# Side-chain swaps in a minibinder against EutQ

This site on EutQ, an ethanolamine utilization protein from Pseudomonadota, mixes aromatic and aliphatic surfaces with charged side chains and exposed backbone. A binder has to cover the nonpolar patches while compensating any polar groups it takes away from water. All structures and binding effects here are computed predictions, and experiments might show otherwise.

Target sequence, possibly one domain of the protein: MSVTLYRRAEVDFTLVDPAATPDGEYALARLIGVKQSATLGGGLVKFDNCSIEWTLLYDEILVVLSGRFRLRYGEQLENTVEAGPGDVLWLPNKTRLAYEGEKAELFFAVYPGNWRTLNGYPEV

Starting 79-residue minibinder: QKRYSPEEIQEALKLMPKDREKRRQIVREMQRLITENGGGLGVNIDELVEIVKKYSDANYEDAEQIAEAFLQNWIENQR

Co-folded model of the target and the binder:
């Protein structure tokens, strides 16, 4: 195993919710997966004019790289936090949330990186 | 059973209503059903189809394509 550089200009994003376009965007680039790490997953994610509801199956760290990020959370999505470039969010496993943003790009890390296997999902 | 290619997912999801608010309601309710049912692995596809039909004029076949493509794409493209 060796150090790998992922140059931002070479990152390819996949639309996770194509129905958000053209008015918005929810897109993901998974860079570190089970082939790279026994423990961590990571990559880049974009949120623009969208509201993406999910309940985490992993712990997540987010770092805002650009744009404006908003997270709603709680069992009724009753809490809100806003974040800008350089801000860090800790999202514990099982958090009920909605990811929102305005031209937001973030780094994400998740633990465990094999959460799909642990929850019966196919590995990708 | 049916596996959608990336191209087939894009084509299926274009069948969503053109009305932005109806699309957002469909997506929100499907996301809630998925997250409340083991992240999508235990989801009854007929319930997703009913959500699509609730907010659109899609016939059953189109609603099923939307639901199946959405579910597959969601599961495969989470973190």
């Amino acid at each position: 195993m060796s150090v790998t550089l992922y140059r931002r200009a070479e990152v390819d994003f996949t639309l996770v919710d194509p129905a958000a376009t053209p008015d918005g965007e929810y897109a993901l680039a998974r860079l570190i997966g089970v082939k790279q790490s026994a423990t961590l997953g990571g990559g880049l994610v974009k949120f623009d004019n969208c509201s993406i509801e999910w309940t985490l199956l992993y712990d997540e760290i987010l770092v805002v790289l650009s744009g404006r990020f908003r997270l709603r959370y709680g069992e009724q999505l009753e809490n809100t936090v806003e974040a800008g470039p350089g801000d860090v969010l800790w999202l514990p496993n099982k958090t009920r949330l909605a990811y929102e943003g305005e031209k937001a790009e973030l780094f994400f890390a998740v633990y465990p990186g094999n959460w799909r296997t642990l929850n019966g999902y196919p590995e990708v | 059973q049916k596996r959608y290619s990336p191209e087939e997912i894009q084509e299926a999801l274009k069948l969503m209503p053109k009305d932005r608010e109806k699309r957002r309601q469909i997506v929100r309710e499907m996301q809630r059903l998925i997250t409340e049912n083991g992240g999508g692995l235990g989801v009854n596809i007929d319930e997703l189809v009913e959500i699509v039909k609730k907010y659109s004029d899609a016939n059953y076949e189109d609603a099923e394509q939307i639901a199946e493509a959405f579910l597959q794409n969601w599961i495969e493209n989470q973190r």

The binder engages mainly through helix 2, the loop after it, and helix 4 with its short tail. Swaps always refer to the binder, and each trial starts from the running best.

## Trial 1: Gln31Leu/Arg79Tyr

Gln31 in helix 2 hydrogen-bonds to the backbone of target Glu53. The terminal Arg79 lies in a target pocket lined by Leu28, Tyr58, Tyr99, Phe108 and Val110, forming a salt bridge with Glu60.

This variant is predicted to bind far worse and is discarded. It cannot be placed reliably on the target, so contacts cannot show which swap is responsible.

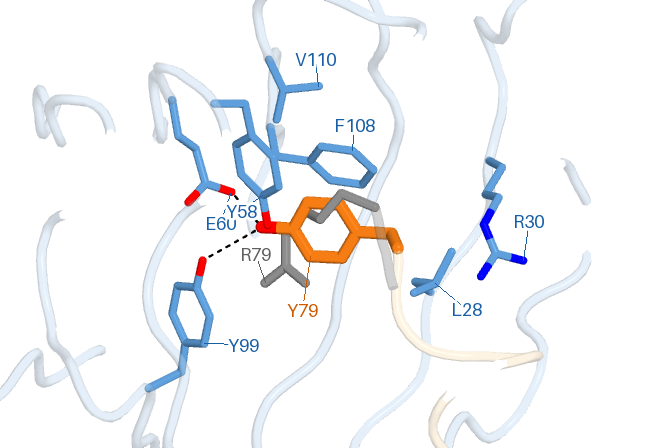
Arg79Tyr near target Tyr58, Glu60 and Phe108, with the old side chain gray, the new one orange and target residues blue. The close-ups each come from a single predicted structure, whose polar contacts are dashed; the text counts only contacts that most of the models share.

## Trial 2: Phe70Val/Glu76Gly/Arg79Lys

In helix 4, Phe70 grazes target Asp17, while Glu76 touches target Val124 and bonds through its backbone to target Arg30 and Arg116. Arg79 occupies the pocket.

If these swaps are applied, binding is expected to stay about level, and they are not kept. The binder shifts, Val70 makes no lasting contact, and Gly76 retains only the bond to target Arg30. Lys79 still pairs with target Glu60 and bonds to target Tyr99, plausibly standing in for arginine.

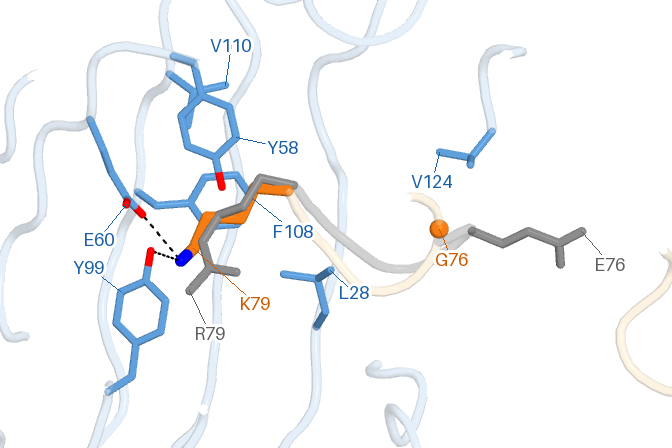
Arg79Lys and Glu76Gly with target Glu60, Tyr99, Phe108 and Val124.

## Trial 3: Ile75Met

Ile75 in helix 4 rests against target Tyr121, its backbone bonded to target Arg116.

Once methionine is introduced, the predicted interaction weakens, so isoleucine stays. Met75 additionally reaches target Trp54 and Trp115, but binder Arg23 loses target Ala19 and binder Trp74 loses target Tyr26. Those losses may outweigh the local gain.

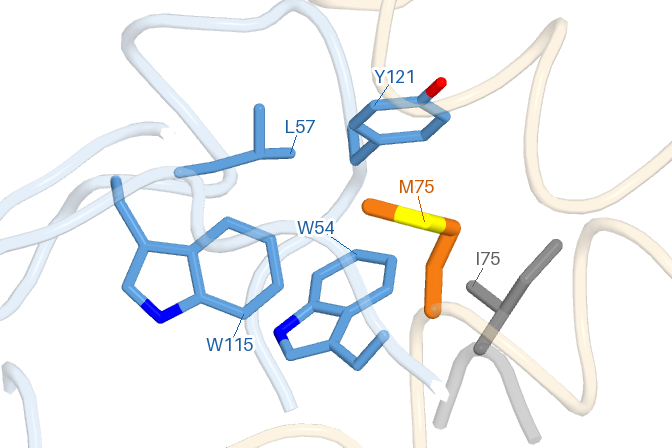
Ile75Met beside target Trp54, Trp115 and Tyr121.

## Trial 4: Thr35Val

Thr35 in helix 2 lies against target Trp54 and Thr55, hydrogen-bonding to the latter's backbone.

Modelling suggests that the swap loosens binding, and it is dropped. No dependable placement emerges. Valine has nearly threonine's shape, so the missing hydroxyl is a plausible but unconfirmed cause.

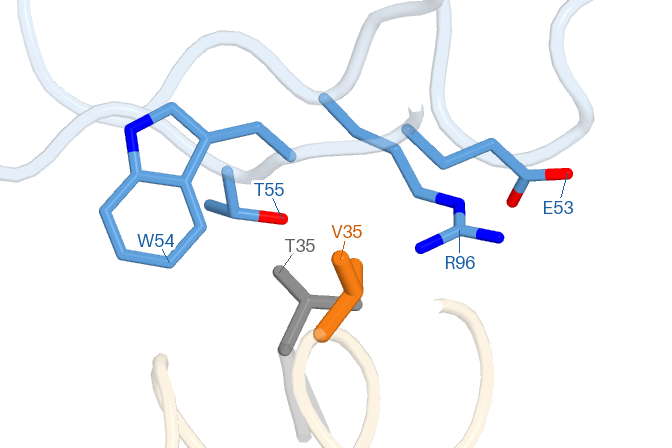
Thr35Val with target Trp54, Thr55 and Arg96.

## Trial 5: Trp74Tyr/Arg79Leu

Trp74 in helix 4 contacts target Tyr26, Ile52 and Trp54. Arg79 pairs with target Glu60 in the otherwise largely hydrophobic pocket.

In predicted binding, this variant is far superior and becomes the running best. Tyr74 stays against target Trp54 and hydrogen-bonds to the backbone of target Glu53. Leu79 gives up the salt bridge and nestles against target Val45, Tyr99 and Phe108, while binder Arg24 now pairs with target Asp23. Leucine may avoid the cost of burying a charge, and tyrosine adds a polar anchor, but their contributions cannot be separated.

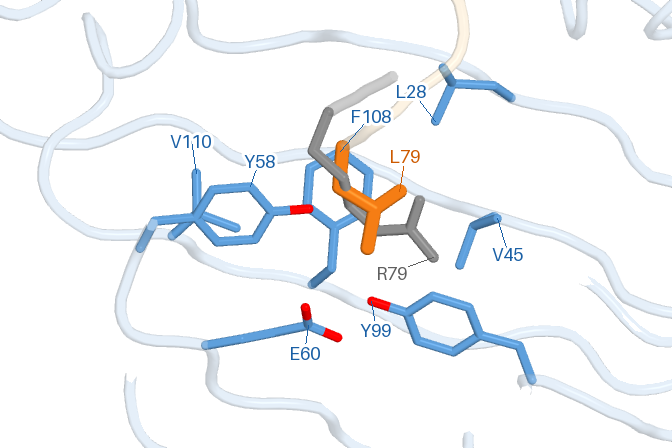
Arg79Leu among target Val45, Glu60, Tyr99 and Phe108.

## Trial 6: Glu36Met/Asn73Gln/Gln78His

Glu36 in helix 2 forms a salt bridge with target Arg96, and Asn73 in helix 4 skims target Val16 and Ala20. In the tail, Gln78 contacts target Trp54 and Trp115, its backbone bonded to target Arg30 and Arg116.

With these swaps, the modelled complex seems far more loosely bound, and none is retained. Gln73 bonds to target Asp17 and His78 to the backbone of target Thr55, but Met36 loses the salt bridge and the binder shifts. The new hydrogen bonds apparently fail to compensate.

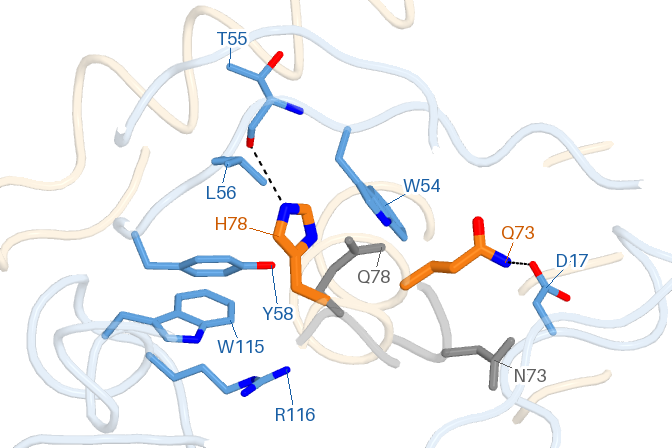
Gln78His and Asn73Gln with target Asp17, Trp54, Thr55 and Trp115.

## Trial 7: Glu7Lys/Arg23Met/Thr35Val

Glu7 in helix 1 has no regular partner. In helix 2, Arg23 touches target Pro22, and Thr35 meets target Trp54, Thr55 and Arg96.

The variant is predicted to bind worse and is set aside. Val35 remains at the interface, but neither Lys7 nor Met23 engages, and binder Arg24 loses target Asp23. Thr35Val, unfavorable alone earlier, may contribute again.

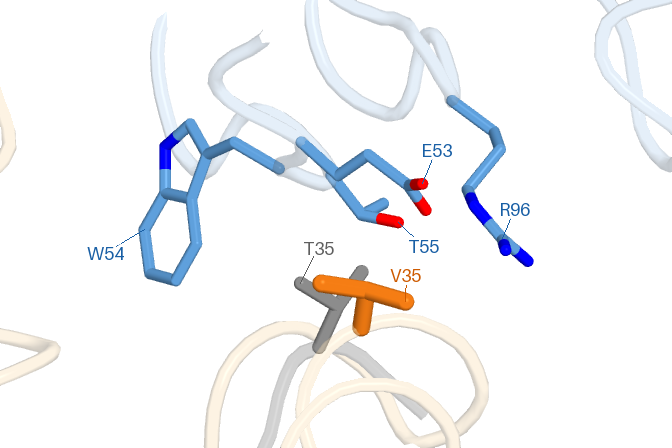
Thr35Val beside target Glu53, Trp54, Thr55 and Arg96.

## Trial 8: Arg24His/Leu41Gln/Glu76Tyr

Arg24 in helix 2 pairs with target Asp23, loop residue Leu41 lies against target Asn119 and Tyr121, and Glu76 touches target Val124.

If these swaps are made, computed binding goes down, leaving the running best unchanged. Tyr76 preserves the old contacts, whereas His24 loses the salt bridge and Gln41 only brushes target Leu118 and Asn119. Weaker anchoring at those positions is a likely explanation.

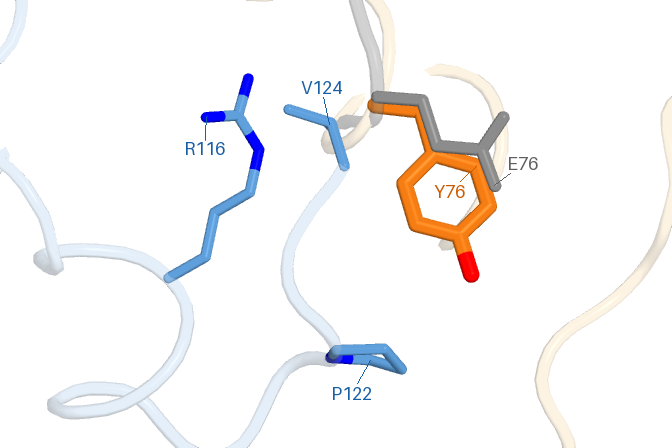
Glu76Tyr near target Arg116, Pro122 and Val124.

## Trial 9: Glu36Asp/Glu76Asp/Gln78Ile

Glu36 pairs with target Arg96. Glu76 and Gln78 present their backbones to target Arg30 and Arg116, while their side chains lie near target Val124 and target Trp54 and Trp115, respectively.

The modelled complex suggests essentially unchanged binding, and the swaps are not adopted. All these contacts survive, probably because aspartate keeps the charge, isoleucine can cover aromatic rings, and backbone bonds need no particular side chain.

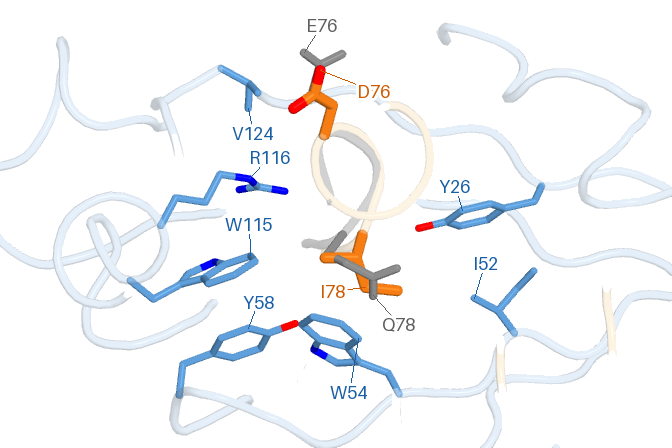
Gln78Ile and Glu76Asp with target Trp54, Trp115, Arg116 and Val124.

## Trial 10: Asn73Ser

Asn73 makes only glancing contact with target Val16 and Ala20.

For predicted binding, serine makes the design superior to the running best and is carried forward. Ser73 has no persistent partner in this model, so the contacts do not explain the gain.

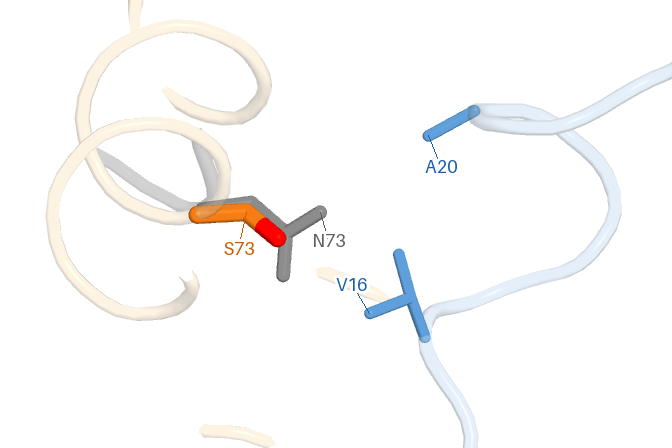
Asn73Ser near target Val16 and Ala20.

## Trial 11: Ile75Tyr

Ile75 now touches target Trp54 and Tyr121, with its backbone bonded to target Arg116.

With tyrosine, the computed complex seems much more loosely bound, and the swap is rejected. Tyr75 has the same partners, leaving the loss unexplained by contacts. A bulky, rigid ring may fit poorly between the target's aromatics.

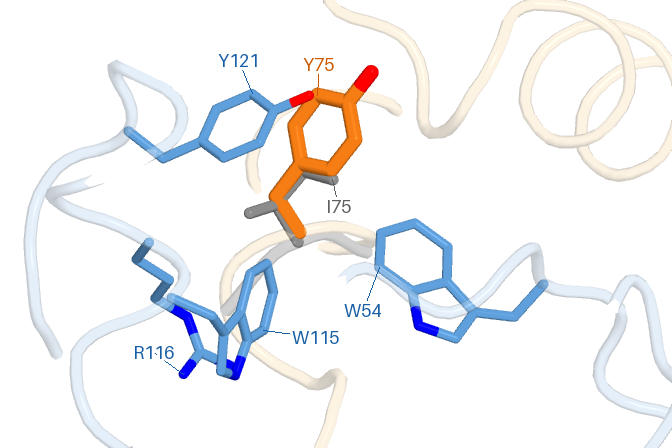
Ile75Tyr beside target Trp54, Arg116 and Tyr121.

## Trial 12: Val27Leu/Arg32Met/Glu36Asp

Along helix 2, Val27 touches target Ala20 and Pro22. Arg32 pairs with target Glu53 but sits near the like-charged target Arg96, the partner of binder Glu36.

This variant is expected to bind far worse and is abandoned. None of the new residues holds a contact. Asp36 keeps its salt bridge in trial 9, which suggests that the other swaps, or the combination, disengage this stretch.

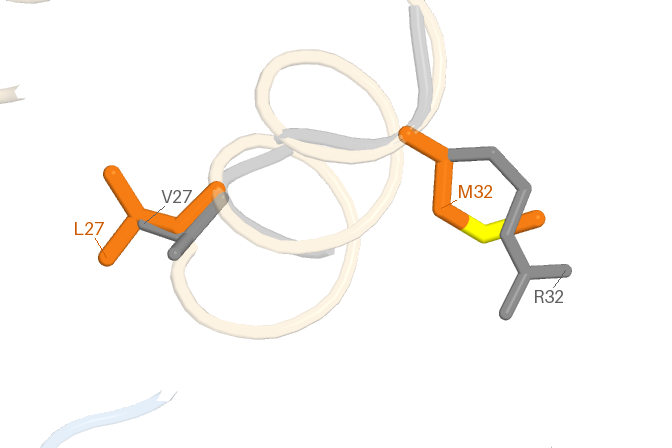
Val27Leu and Arg32Met, with the old binder overlaid on the new pose and no target residue near enough to draw.

## Trial 13: Ile66Val/Ile75Met/Asn77His

In helix 4, Ile66 has no stable target partner, and Ile75 meets target Trp54 and Tyr121. Asn77 touches target Val16 and bonds through its backbone to target Tyr26.

Once these swaps are introduced, the predicted interaction strengthens, and all enter the running best. Val66 remains uninvolved, Met75 keeps isoleucine's partners, and His77 additionally reaches target Leu28. The ring's broader coverage may help, though it is not tested separately. Ile75Met alone is unfavorable in trial 3, so it may depend on context or simply be carried along.

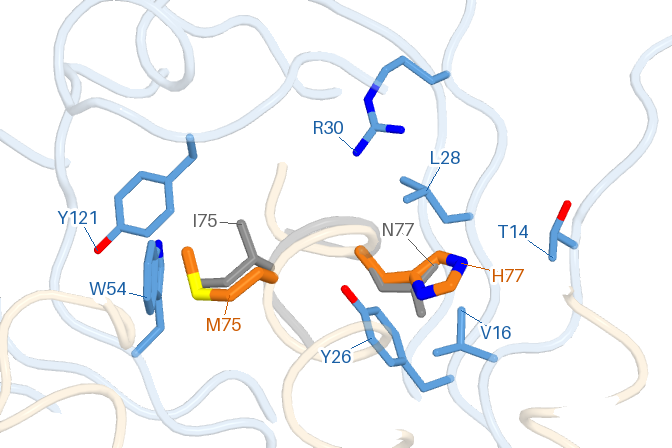
Asn77His and Ile75Met with target Val16, Tyr26, Leu28, Trp54 and Tyr121.

## Trial 14: Gln25Ala/Gly42Asp/Phe70Tyr

Gln25 in helix 2 and Gly42 in the following loop make no sustained contact, while Phe70 grazes target Ala20.

The model suggests tighter binding, making this the running best. Ala25 and Asp42 stay unengaged, and Tyr70 only skims target Asp17 and Ala20. Elsewhere, binder Arg20 gains contact with target Asp23, and binder Arg24 bonds to the backbone of target Pro22. The benefit may be indirect, perhaps involving alanine's preference for helices.

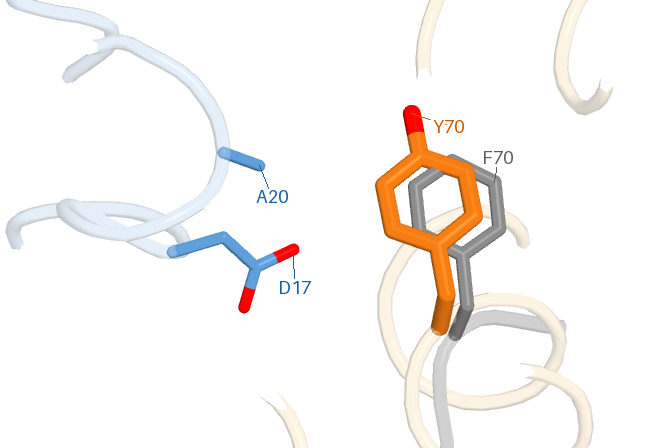
Phe70Tyr near target Asp17 and Ala20.

## Trial 15: Gly39Tyr/Glu76Leu

The backbone of loop residue Gly39 bonds to target Tyr121, and that of Glu76 to target Arg30 and Arg116.

In expected binding, the pair is far inferior to the running best and is dropped. Those bonds persist and Tyr39 adds contacts with target Trp54, Thr55 and Leu57, although binder Met16 loses target Ala19. The contacts explain little; losing glycine's flexibility or an acid near the target arginines could be costly.

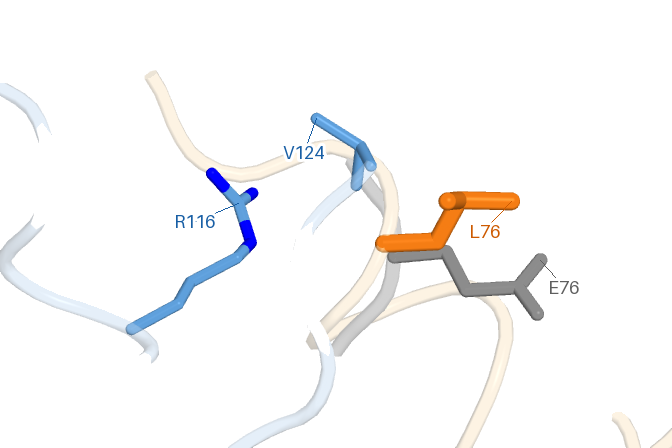
Glu76Leu beside target Arg116 and Val124.

## Trial 16: Glu36Val/Tyr74Leu/Leu79Ile

Glu36 pairs with target Arg96, Tyr74 bonds to the backbone of target Glu53, and Leu79 contacts target Val45 and Phe108.

With these swaps, the modelled complex appears far less tightly bound, so the running best stands. The salt bridge and tyrosine's hydrogen bond vanish, Ile79 meets target Tyr99 and Phe108, and the binder moves. Losing the polar anchors probably matters, though altered branching in the pocket could too.

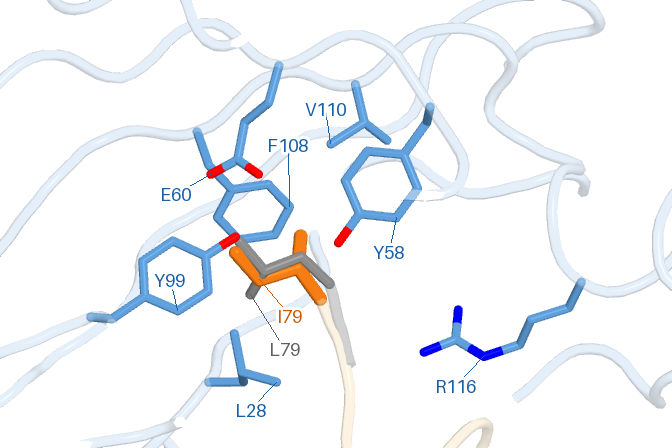
Leu79Ile among target Tyr99, Phe108 and Arg116.

## Trial 17: Thr35Val/His77Asn

Thr35 rests on target Trp54, and His77 covers target Val16 and Leu28.

The prediction for this variant is far worse binding, and it is not kept. In a shifted complex, Val35 faces target Thr55, Leu57 and Lys94, while Asn77 trades target Leu28 for Trp54. Binder Leu13 and Met16 lose contacts too. Valine again seems a poor substitute for threonine, but the reversion at position 77 may share the cost.

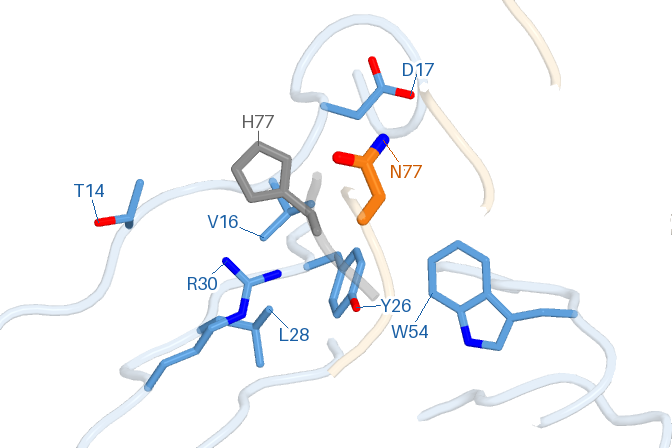
His77Asn with target Val16, Tyr26, Leu28 and Trp54.

## Trial 18: Leu13Met/Gln31Ile/Glu76Tyr

Leu13 in helix 1 touches target Asp17, Gln31 bonds to the backbone of target Glu53, and Glu76 engages target Arg30, Arg116 and Val124.

If these swaps are applied, predicted binding falls sharply, and they are discarded. Tyr76 keeps its partners, but the binder repositions, Met13 disengages and Ile31 merely brushes target Glu53. Isoleucine's side chain cannot replace glutamine's hydrogen bond, a likely part of the loss.

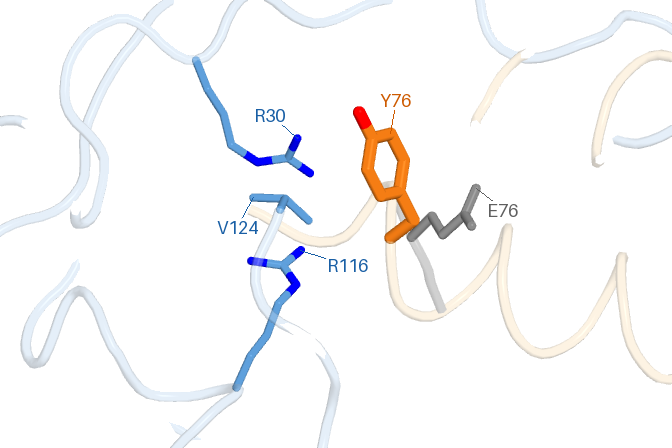
Glu76Tyr with target Arg30, Arg116 and Val124.

## Trial 19: Arg23Trp/Gln31His/Glu36Trp

Arg23 and Gln31 bond to the target backbone at Ala19 and Glu53, respectively, and Glu36 pairs with target Arg96.

Once the swaps are in place, the computed interaction weakens greatly, and they are rejected. Trp23 spreads over the target from Ala19 to Pro22, His31 bonds to the backbone of target Ser51, and Trp36 finds no partner. The added surface apparently cannot offset a lost salt bridge and a redirected hydrogen bond.

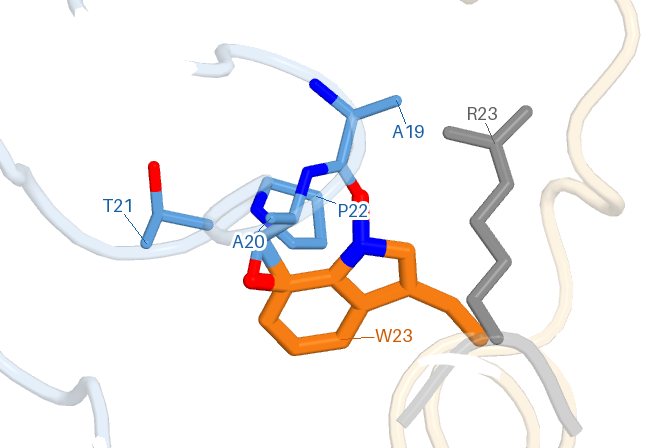
Arg23Trp against target Ala19, Ala20, Thr21 and Pro22.

## The resulting design

The overall best comes from trial 14 and carries Gln25Ala/Gly42Asp/Ile66Val/Phe70Tyr/Asn73Ser/Trp74Tyr/Ile75Met/Asn77His/Arg79Leu. It is predicted to bind far better than the starting design, with a confidently modelled interface.

Final sequence: QKRYSPEEIQEALKLMPKDREKRRAIVREMQRLITENGGGLDVNIDELVEIVKKYSDANYEDAEQVAEAYLQSYMEHQL

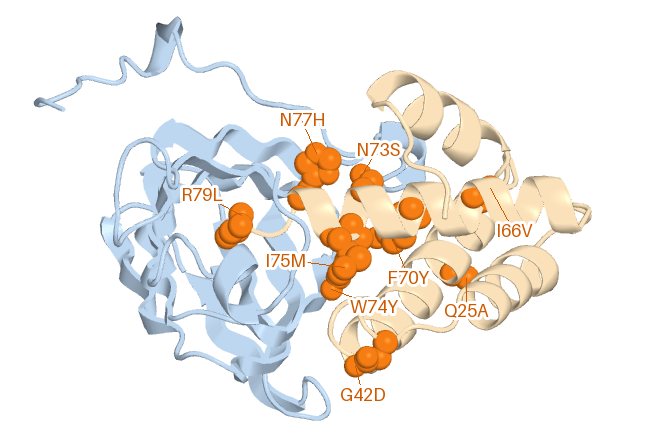
The whole final complex, with the target pale blue, the binder pale orange and side chains that differ from the start as orange spheres.

## What EutQ wants from a binder

The predictions favor an interface centered on binder positions 74 to 79. Tyrosine at 74 combines contact with target Trp54 and a bond to the target backbone, histidine at 77 covers target Val16 and Leu28, and leucine at 79 occupies the hydrophobic pocket. Each preference rests on combined swaps. Positions 75, 76 and 78 hold target arginines through their backbones, with isoleucine or methionine accepted at 75, either acid at 76, and glutamine or isoleucine at 78. Nearby, serine is favored over asparagine at 73.

Along helix 2, the favored designs keep Gln31 for the backbone of target Glu53, Thr35 beside target Trp54, Arg24 opposite target Asp23, and an acid at 36 opposite target Arg96.

Single swaps argue against valine at binder position 35 and especially tyrosine at 75. Combined swaps also caution against replacing Gly39, putting large hydrophobic residues at 76, or trading helix 2's polar anchors for nonpolar bulk, even when the trade creates new contacts.